The starting design was a 78-residue minibinder that lay mainly across the β-strands of its target, an (S)-ureidoglycine aminohydrolase cupin domain-containing protein from Pseudomonadota. All structures and effects on binding described here came from a structure prediction model, not from laboratory measurement.

Target sequence: MTDASVSDISGIVDFAVATPELTHSKPAPDRLLAGTPEQKTRNFFSDSTGQFFAGTWESTPGKWRVRYAESEFCHILRGQVHIEDERGNGRTFQTGDSFVVPAGFIGTWHVKVPTLKLYAIFEAASK

Starting design: RRISGREAIRRIEAEVERFRRSSQTLASFVRLTVATRQLLARALPGASSEELSAGVQGVADAVYDADARRAFLERLLQ

Computed backbone of the complex, before any changes:
Amino acid sequence: MTDASVSDISGIVDFAVATPELTHSKPAPDRLLAGTPEQKTRNFFSDSTGQFFAGTWESTPGKWRVRYAESEFCHILRGQVHIEDERGNGRTFQTGDSFVVPAGFIGTWHVKVPTLKLYAIFEAASK
Amino acid sequence: RRISGREAIRRIEAEVERFRRSSQTLASFVRLTVATRQLLARALPGASSEELSAGVQGVADAVYDADARRAFLERLLQ
Repeated sequence: MTDASVSDISGIVDFAVATPELTHSKPAPDRLLAGTPEQKTRNFFSDSTGQFFAGTWESTPGKWRVRYAESEFCHILRGQVHIEDERGNGRTFQTGDSFVVPAGFIGTWHVKVPTLKLYAIFEAASK
Repeated sequence: RRISGREAIRRIEAEVERFRRSSQTLASFVRLTVATRQLLARALPGASSEELSAGVQGVADAVYDADARRAFLERLLQ
């Protein structure tokens, strides 16, 4: 089963029809800066090494600190986020925008309106 | 391979500790929930997909509250 699934069309994960596990979360309390953001994650794919993930994420408005150990591709399907670095320089991304948050980034995410994004994440192997 | 409820609690707590010591990003959260589901499935081989998902969500809801998480896991696995 597993080898045939991976090697043919049935091994391709179609977000339109798959039924991923849905999990709810909130930012860590000690990183929360504003609002009461509530997050939902639908992780459609995890590779066999645990280094690559792809799915959708959504959040209600709020602001929290982030520190990235991974690189994350983001495509905003709906909504608006403002991302700032530690110096206060930032960019606003909205519906239709694509960007990458690189490993090593430290700053804040500020979800301005309810936001839904596609993500793909790569994290280098750790010990 | 099956594990006991006690062993599952121990391993899930280790995964939560790993998450709490990490950058606590989307990636680390996904890693935690995937590992937790695998451990629950091994400890509860008769559980439905919905029961496993509820177990994962219970751990996630209490990820920053060790007492609540312990009580939840003991109720679920002991």

The binder's second helix supplied most of the interface. Its Leu26 rested against target Thr41, Trp57, Tyr119 and Ile121, Ala27 against Glu70 and Ile121, Phe29 against Thr23 and Ser25, and Val30 against Asn43 and Phe53. Binder Arg31 and Arg37 formed salt bridges with target Glu123 and Glu21, respectively. The loop before this helix met target Glu70 and the target's own Arg31. Farther along the binder, Gln57 hydrogen-bonded to the backbone of target His24, and Tyr64 lay against target Ala28 and Pro29.

The first candidate combined Ser23Phe in the binder's loop with Ala27Glu and Arg37Lys in its second helix, and predicted affinity fell sharply. Ser23 had made a backbone hydrogen bond to target Arg31, Ala27 had touched Glu70 and Ile121, and Arg37 had paired with Glu21. The new design could not be placed reliably on the target, so its contacts were unknown and no single replacement could be blamed. The start remained the running best.

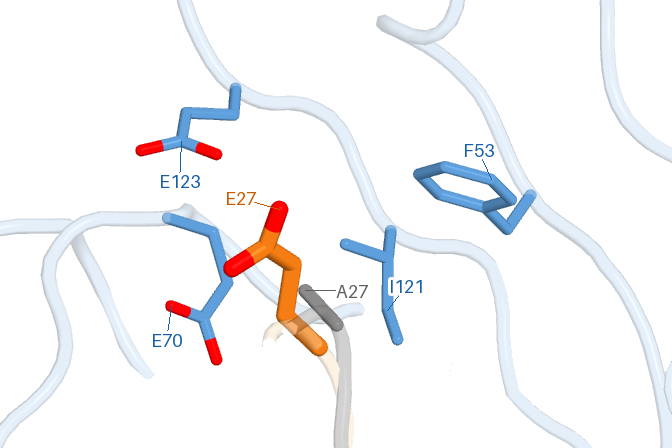
Ala27Glu near target Phe53, Glu70, Ile121 and Glu123, with the old side chain in gray, the new one in orange and target residues in blue. These views use one predicted model apiece and draw its polar contacts as dashes; the description keeps to bonds found in a majority of the models.

Ala54Glu, in the third helix, left the modelled interaction essentially unchanged. Neither the alanine nor the glutamate had a lasting contact with the target, so the added charge presumably had little to act on. It was not kept.

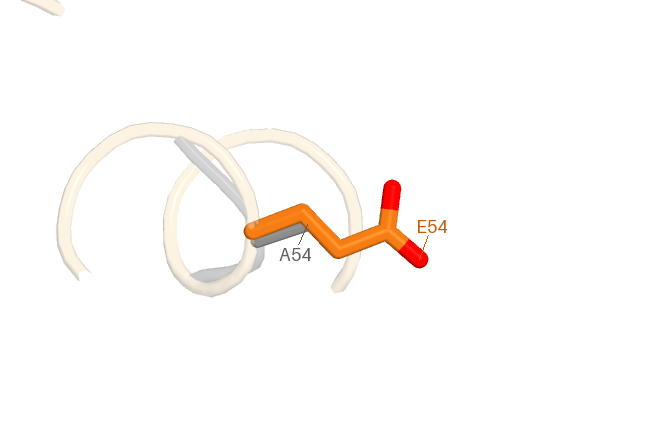
Ala54Glu on the binder, with no target residue near enough to be drawn.

Arg31Tyr, in the binder's second helix, was predicted to impair binding. The arginine had lain against target Phe53, hydrogen-bonded to the backbone of Gly50 and formed a salt bridge with Glu123. Tyrosine preserved only the Phe53 contact, which suggests that an aromatic ring could not make up for the lost polar interactions. Arginine stayed.

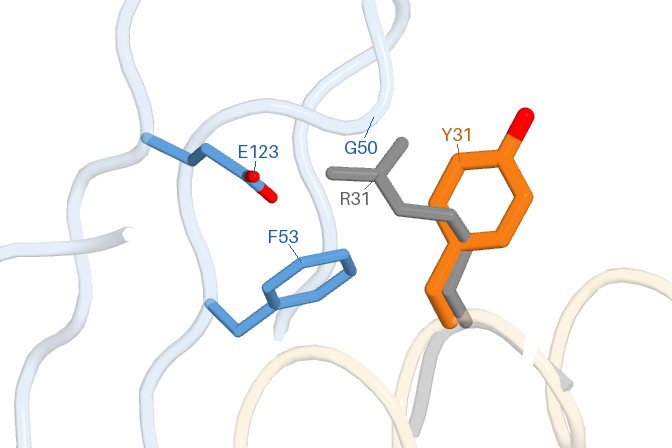
Binder Arg31Tyr beside target Gly50, Phe53 and Glu123.

With Asp61Ser, in the third helix, predicted affinity held about level. Neither side chain engaged the target consistently, which probably explains why removing the negative charge mattered so little. The starting design was still the running best.

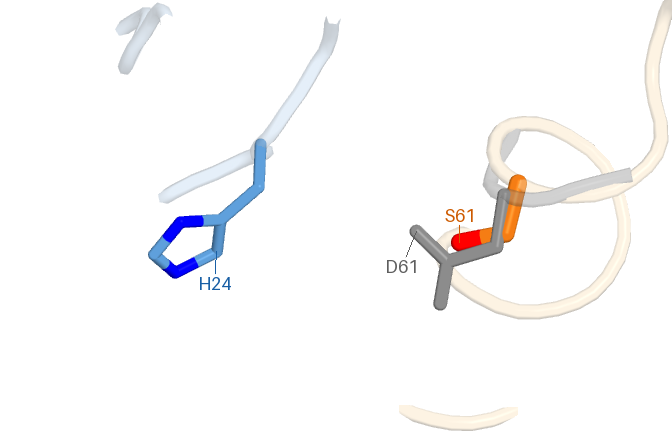
Asp61Ser, shown with target His24.

The next candidate carried Leu26Phe and Phe29Val in the second helix and Gln57Val in the third, and the modelled interaction became much weaker. No trustworthy binding arrangement emerged, so any explanation rests on the old contacts. Phenylalanine may have fitted poorly where leucine met target Trp57 and Tyr119, valine at 29 had less reach toward Thr23 and Ser25, and valine at 57 lacked an amide to bond with the His24 backbone. Their effects could not be separated, and all three were dropped.

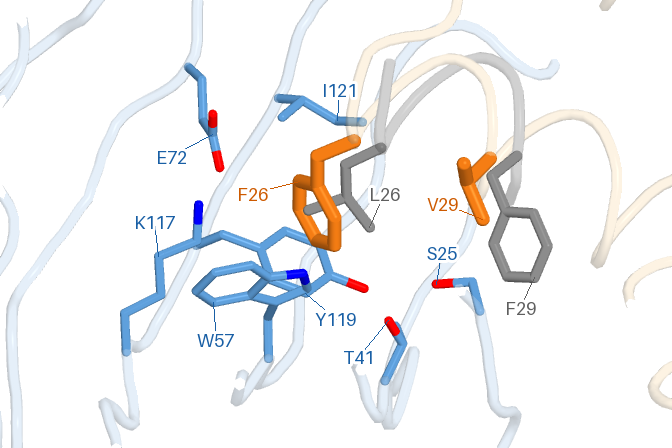
Leu26Phe and Phe29Val among target residues including Ser25, Thr41, Trp57, Tyr119 and Ile121.

For Ala27Phe, in the second helix, the predicted effect was positive. Alanine had reached only target Glu70 and Ile121, whereas the ring also met Gln51, Phe53 and Glu123. Covering more of this partly hydrophobic patch was the likely benefit. Elsewhere, binder Ser23 gained a hydrogen bond to the backbone of target Arg67, while binder Leu26 lost touch with Ile121 and binder Arg31 lost its bond to Gly50. This candidate became the running best.

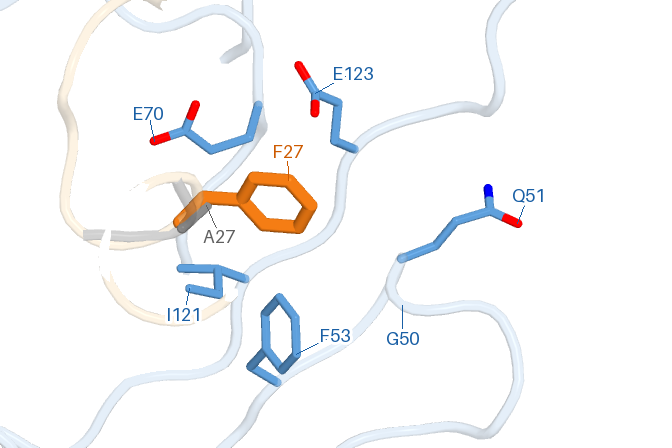
Ala27Phe with target Gln51, Phe53, Glu70, Ile121 and Glu123.

Arg37His, farther along the same helix, made no appreciable difference to predicted affinity. In the running best the arginine rested against target Glu21 without the salt bridge seen at the start, so there may have been little to lose. Histidine only grazed Glu21, and binder Thr33 lost a contact with target Thr23. The replacement was not carried forward.

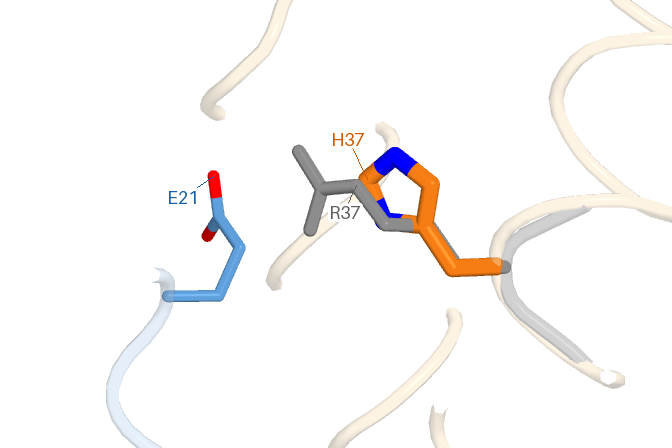
Arg37His next to target Glu21.

The modelled interaction was about as strong with Val34Leu, also in the second helix, as without it. Valine had skimmed target Glu21, Asn43, Ser46 and Phe53, while the longer leucine settled against Phe53. Binder Ser53 picked up a contact with target Glu21, but the links from binder Ser23 to target Arg67 and from binder Thr33 to target Thr23 disappeared. The gains and losses may have cancelled, and valine was retained.

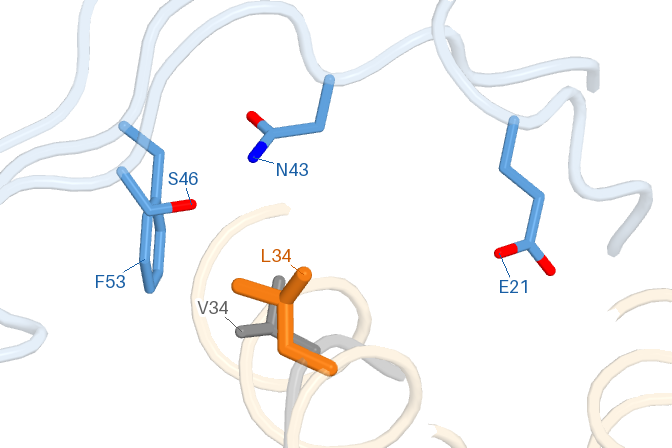
Val34Leu with target Glu21, Asn43, Ser46 and Phe53.

Gln38Arg, in the second helix, was predicted to improve binding. Glutamine had made no persistent contact, and arginine just reached target Ser46 and Asp47. Attraction between its positive charge and the aspartate is a plausible reason, although such light contacts do not fully explain the gain. Arg38 joined Phe27 in the running best.

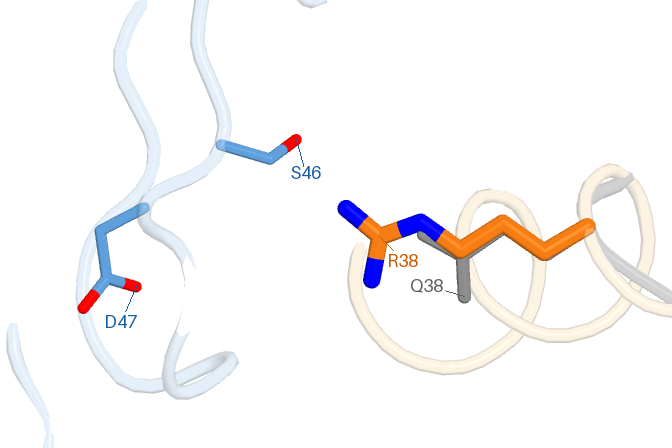
Gln38Arg near target Ser46 and Asp47.

With Phe27Arg, predicted affinity fell steeply. Arginine kept the ring's contacts with target Phe53, Glu70, Ile121 and Glu123 and added a salt bridge to Glu123, but it no longer touched Gln51. Binder Leu26 regained target Ile121, while binder Arg31 came away from Phe53. A second positive side chain one helical turn from binder Arg31 may have disturbed that residue, at a cost the new salt bridge did not repay. Phenylalanine stayed.

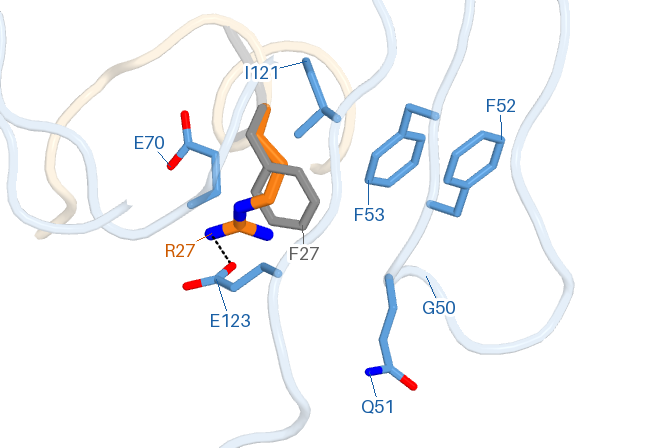
Phe27Arg among target residues including Gln51, Phe53, Glu70, Ile121 and Glu123.

Another candidate brought together Ser23Gln and Gln24Asp in the loop and Val34Thr in the second helix, with a neutral predicted effect. Gln23 hydrogen-bonded to target Arg31 and still touched Arg67, but lacked serine's bond to the Arg67 backbone. Position 24 moved from target Arg31 to Ala28, putting its new negative charge near target Asp30, and Thr34 made only glancing contacts where valine had rested on Ser46. Binder Phe27 gained a backbone hydrogen bond to target Glu70 and a contact with Phe122, whereas binder Thr25 lost its packing against Glu70 and Leu26 traded Thr41 and Trp57 for Ile121. These shifts seemed to offset one another, and none of the replacements was kept.

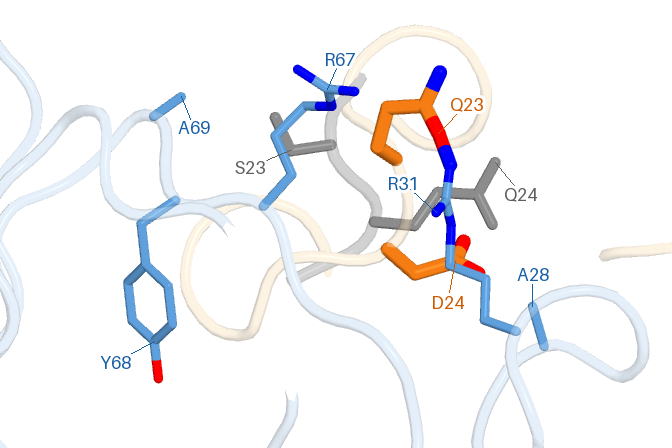
Ser23Gln and Gln24Asp with target Ala28, Arg31, Arg67, Tyr68 and Ala69.

The predicted effect of Phe27Trp was strongly negative. Tryptophan touched target Phe53, Glu70, Ile121 and Glu123 but not Gln51, and binder Thr25, Leu26 and Val34 gained contacts with target Tyr68, Ile121 and Phe53, respectively. The contacts do not account for so large a decline, though the double ring may have been too bulky to sit comfortably. The running best was unchanged.

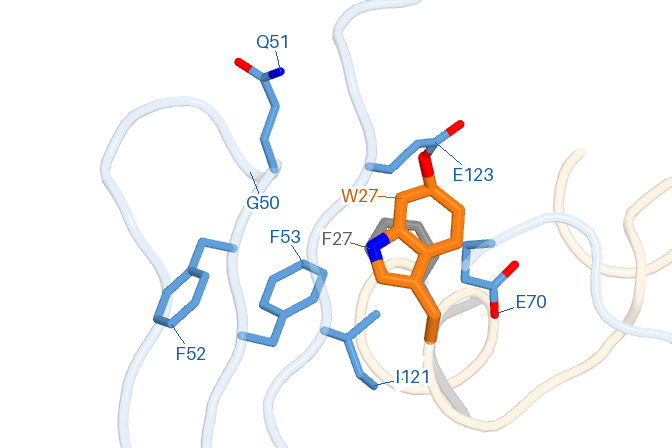
Phe27Trp beside target Gln51, Phe53, Glu70, Ile121 and Glu123.

Phe29Leu, in the second helix, made the modelled interaction weaker. Phenylalanine had lain across target Thr23 and Ser25, whereas leucine scarcely reached Ser25. The smaller side chain apparently gave up coverage of this strand and offered no polar bond in return, so it was set aside.

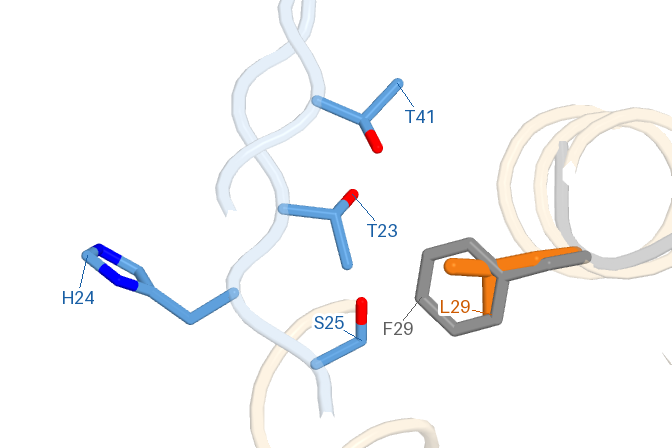
Phe29Leu with target Thr23, His24, Ser25 and Thr41.

Phe27Lys was predicted to impair binding severely. Like arginine, lysine formed a salt bridge with target Glu123 and kept the ring's contacts except Gln51, and binder Arg31 again lost target Phe53. Added contacts from binder Thr25 to target Tyr68 and from binder Leu26 to Ile121 did not compensate. The repeated pattern suggests that a long, positive side chain was a poor fit here despite the neighbouring glutamates. The running best kept Phe27.

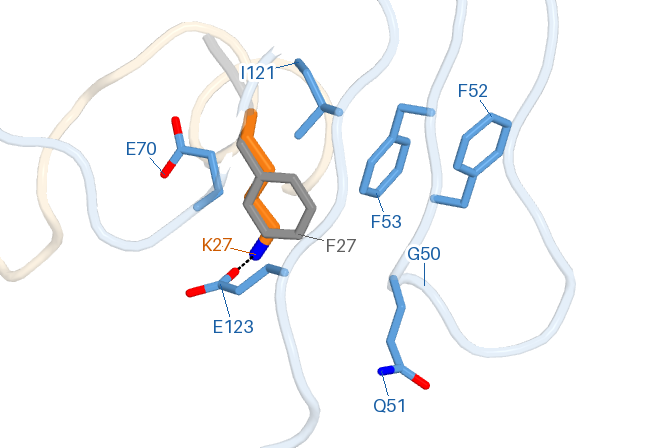
Phe27Lys shown against target Gln51, Phe53, Glu70, Ile121 and Glu123.

When Ser23Asn, Phe27Asp and Phe29Lys were made together, predicted affinity rose. Asn23 held the hydrogen bond to the backbone of target Arg67 but lost the one to target Arg31. Lys29 gave up the contact with target Thr23 and formed hydrogen bonds to Ser25, Gln39 and the backbone of Lys26, partners well suited to an amino group on a flexible chain. Asp27 touched only target Glu70 and Ile121, and sat close to the like charges of Glu70 and Glu123. Binder Arg31 recovered its bond to Gly50 and lay against Glu123, Leu26 regained Ile121, and Thr25 stopped packing against Glu70. The new hydrogen bonds may have outweighed the repulsion, but no replacement was tested alone, so the gain belongs to the set. All three entered the running best.

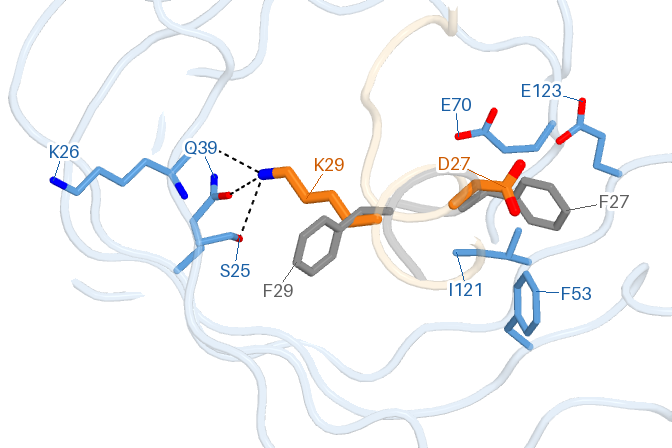
Phe27Asp and Phe29Lys with target Ser25, Lys26, Gln39, Phe53, Glu70, Ile121 and Glu123.

Asp27Tyr left predicted affinity roughly where it was. Tyrosine removed the like-charge pairing, added packing against target Phe53 and Glu123, and hydrogen-bonded to Glu123 and the Gly50 backbone. Binder Gln24 and Thr33 also gained contacts with target Arg31 and Thr23, respectively. However, binder Arg31 lost its own Gly50 bond and its packing against Glu123, so tyrosine may largely have taken over interactions that a neighbour already supplied. Aspartate was retained.

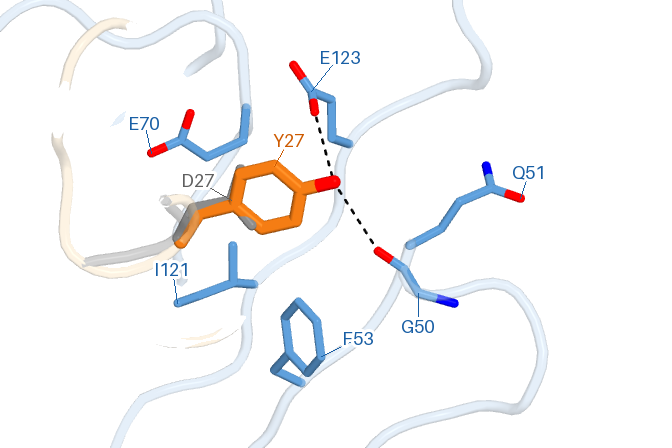
Asp27Tyr with target Gly50, Gln51, Phe53, Glu70, Ile121 and Glu123.

The best design overall differed from the start by Ser23Asn, Ala27Asp, Phe29Lys and Gln38Arg. Its modelled interaction was far stronger than that of the start, and its interface was predicted with confidence.

Final design: RRISGREAIRRIEAEVERFRRSNQTLDSKVRLTVATRRLLARALPGASSEELSAGVQGVADAVYDADARRAFLERLLQ

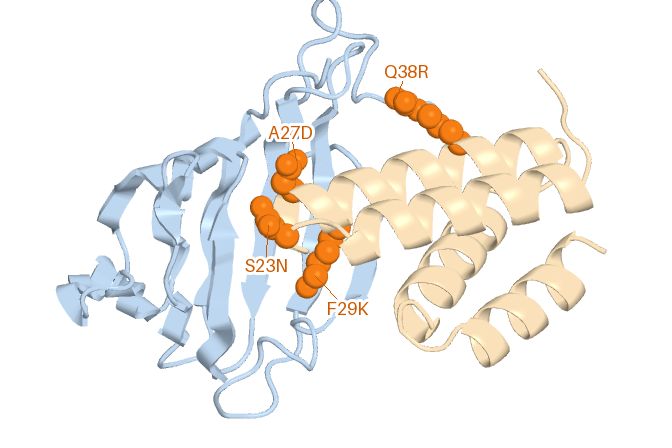
The whole final complex, with the target in pale blue, the binder in pale orange and the side chains that differ from the start as orange spheres.

The predictions favored a helix laid across the target's strands, with a hydrophobic centre and polar bonds around it. Binder Leu26 and Val30 formed that centre against target Trp57, Tyr119, Ile121 and Phe53, although neither was varied alone. Arginine was preferred over tyrosine at binder position 31, facing target Gly50 and Glu123, and over glutamine at 38, near Asp47. Position 29 appeared to need a side chain that fully engaged the strand around target Ser25, either a broad ring or, as in the best combination, a hydrogen-bonding lysine. Binder Asn23, Thr25 and Gln57 added hydrogen bonds to target Arg67, Glu70 and His24, while the single replacements at 34, 37, 54 and 61 mattered little.

Binder position 27 called for the most care. Phenylalanine was favored over alanine, and aspartate and tyrosine served about equally alongside Asn23 and Lys29. The predictions argued against shrinking Phe29 to leucine and, much more strongly, against tryptophan, arginine or lysine at 27, even though the last two formed a salt bridge with the target.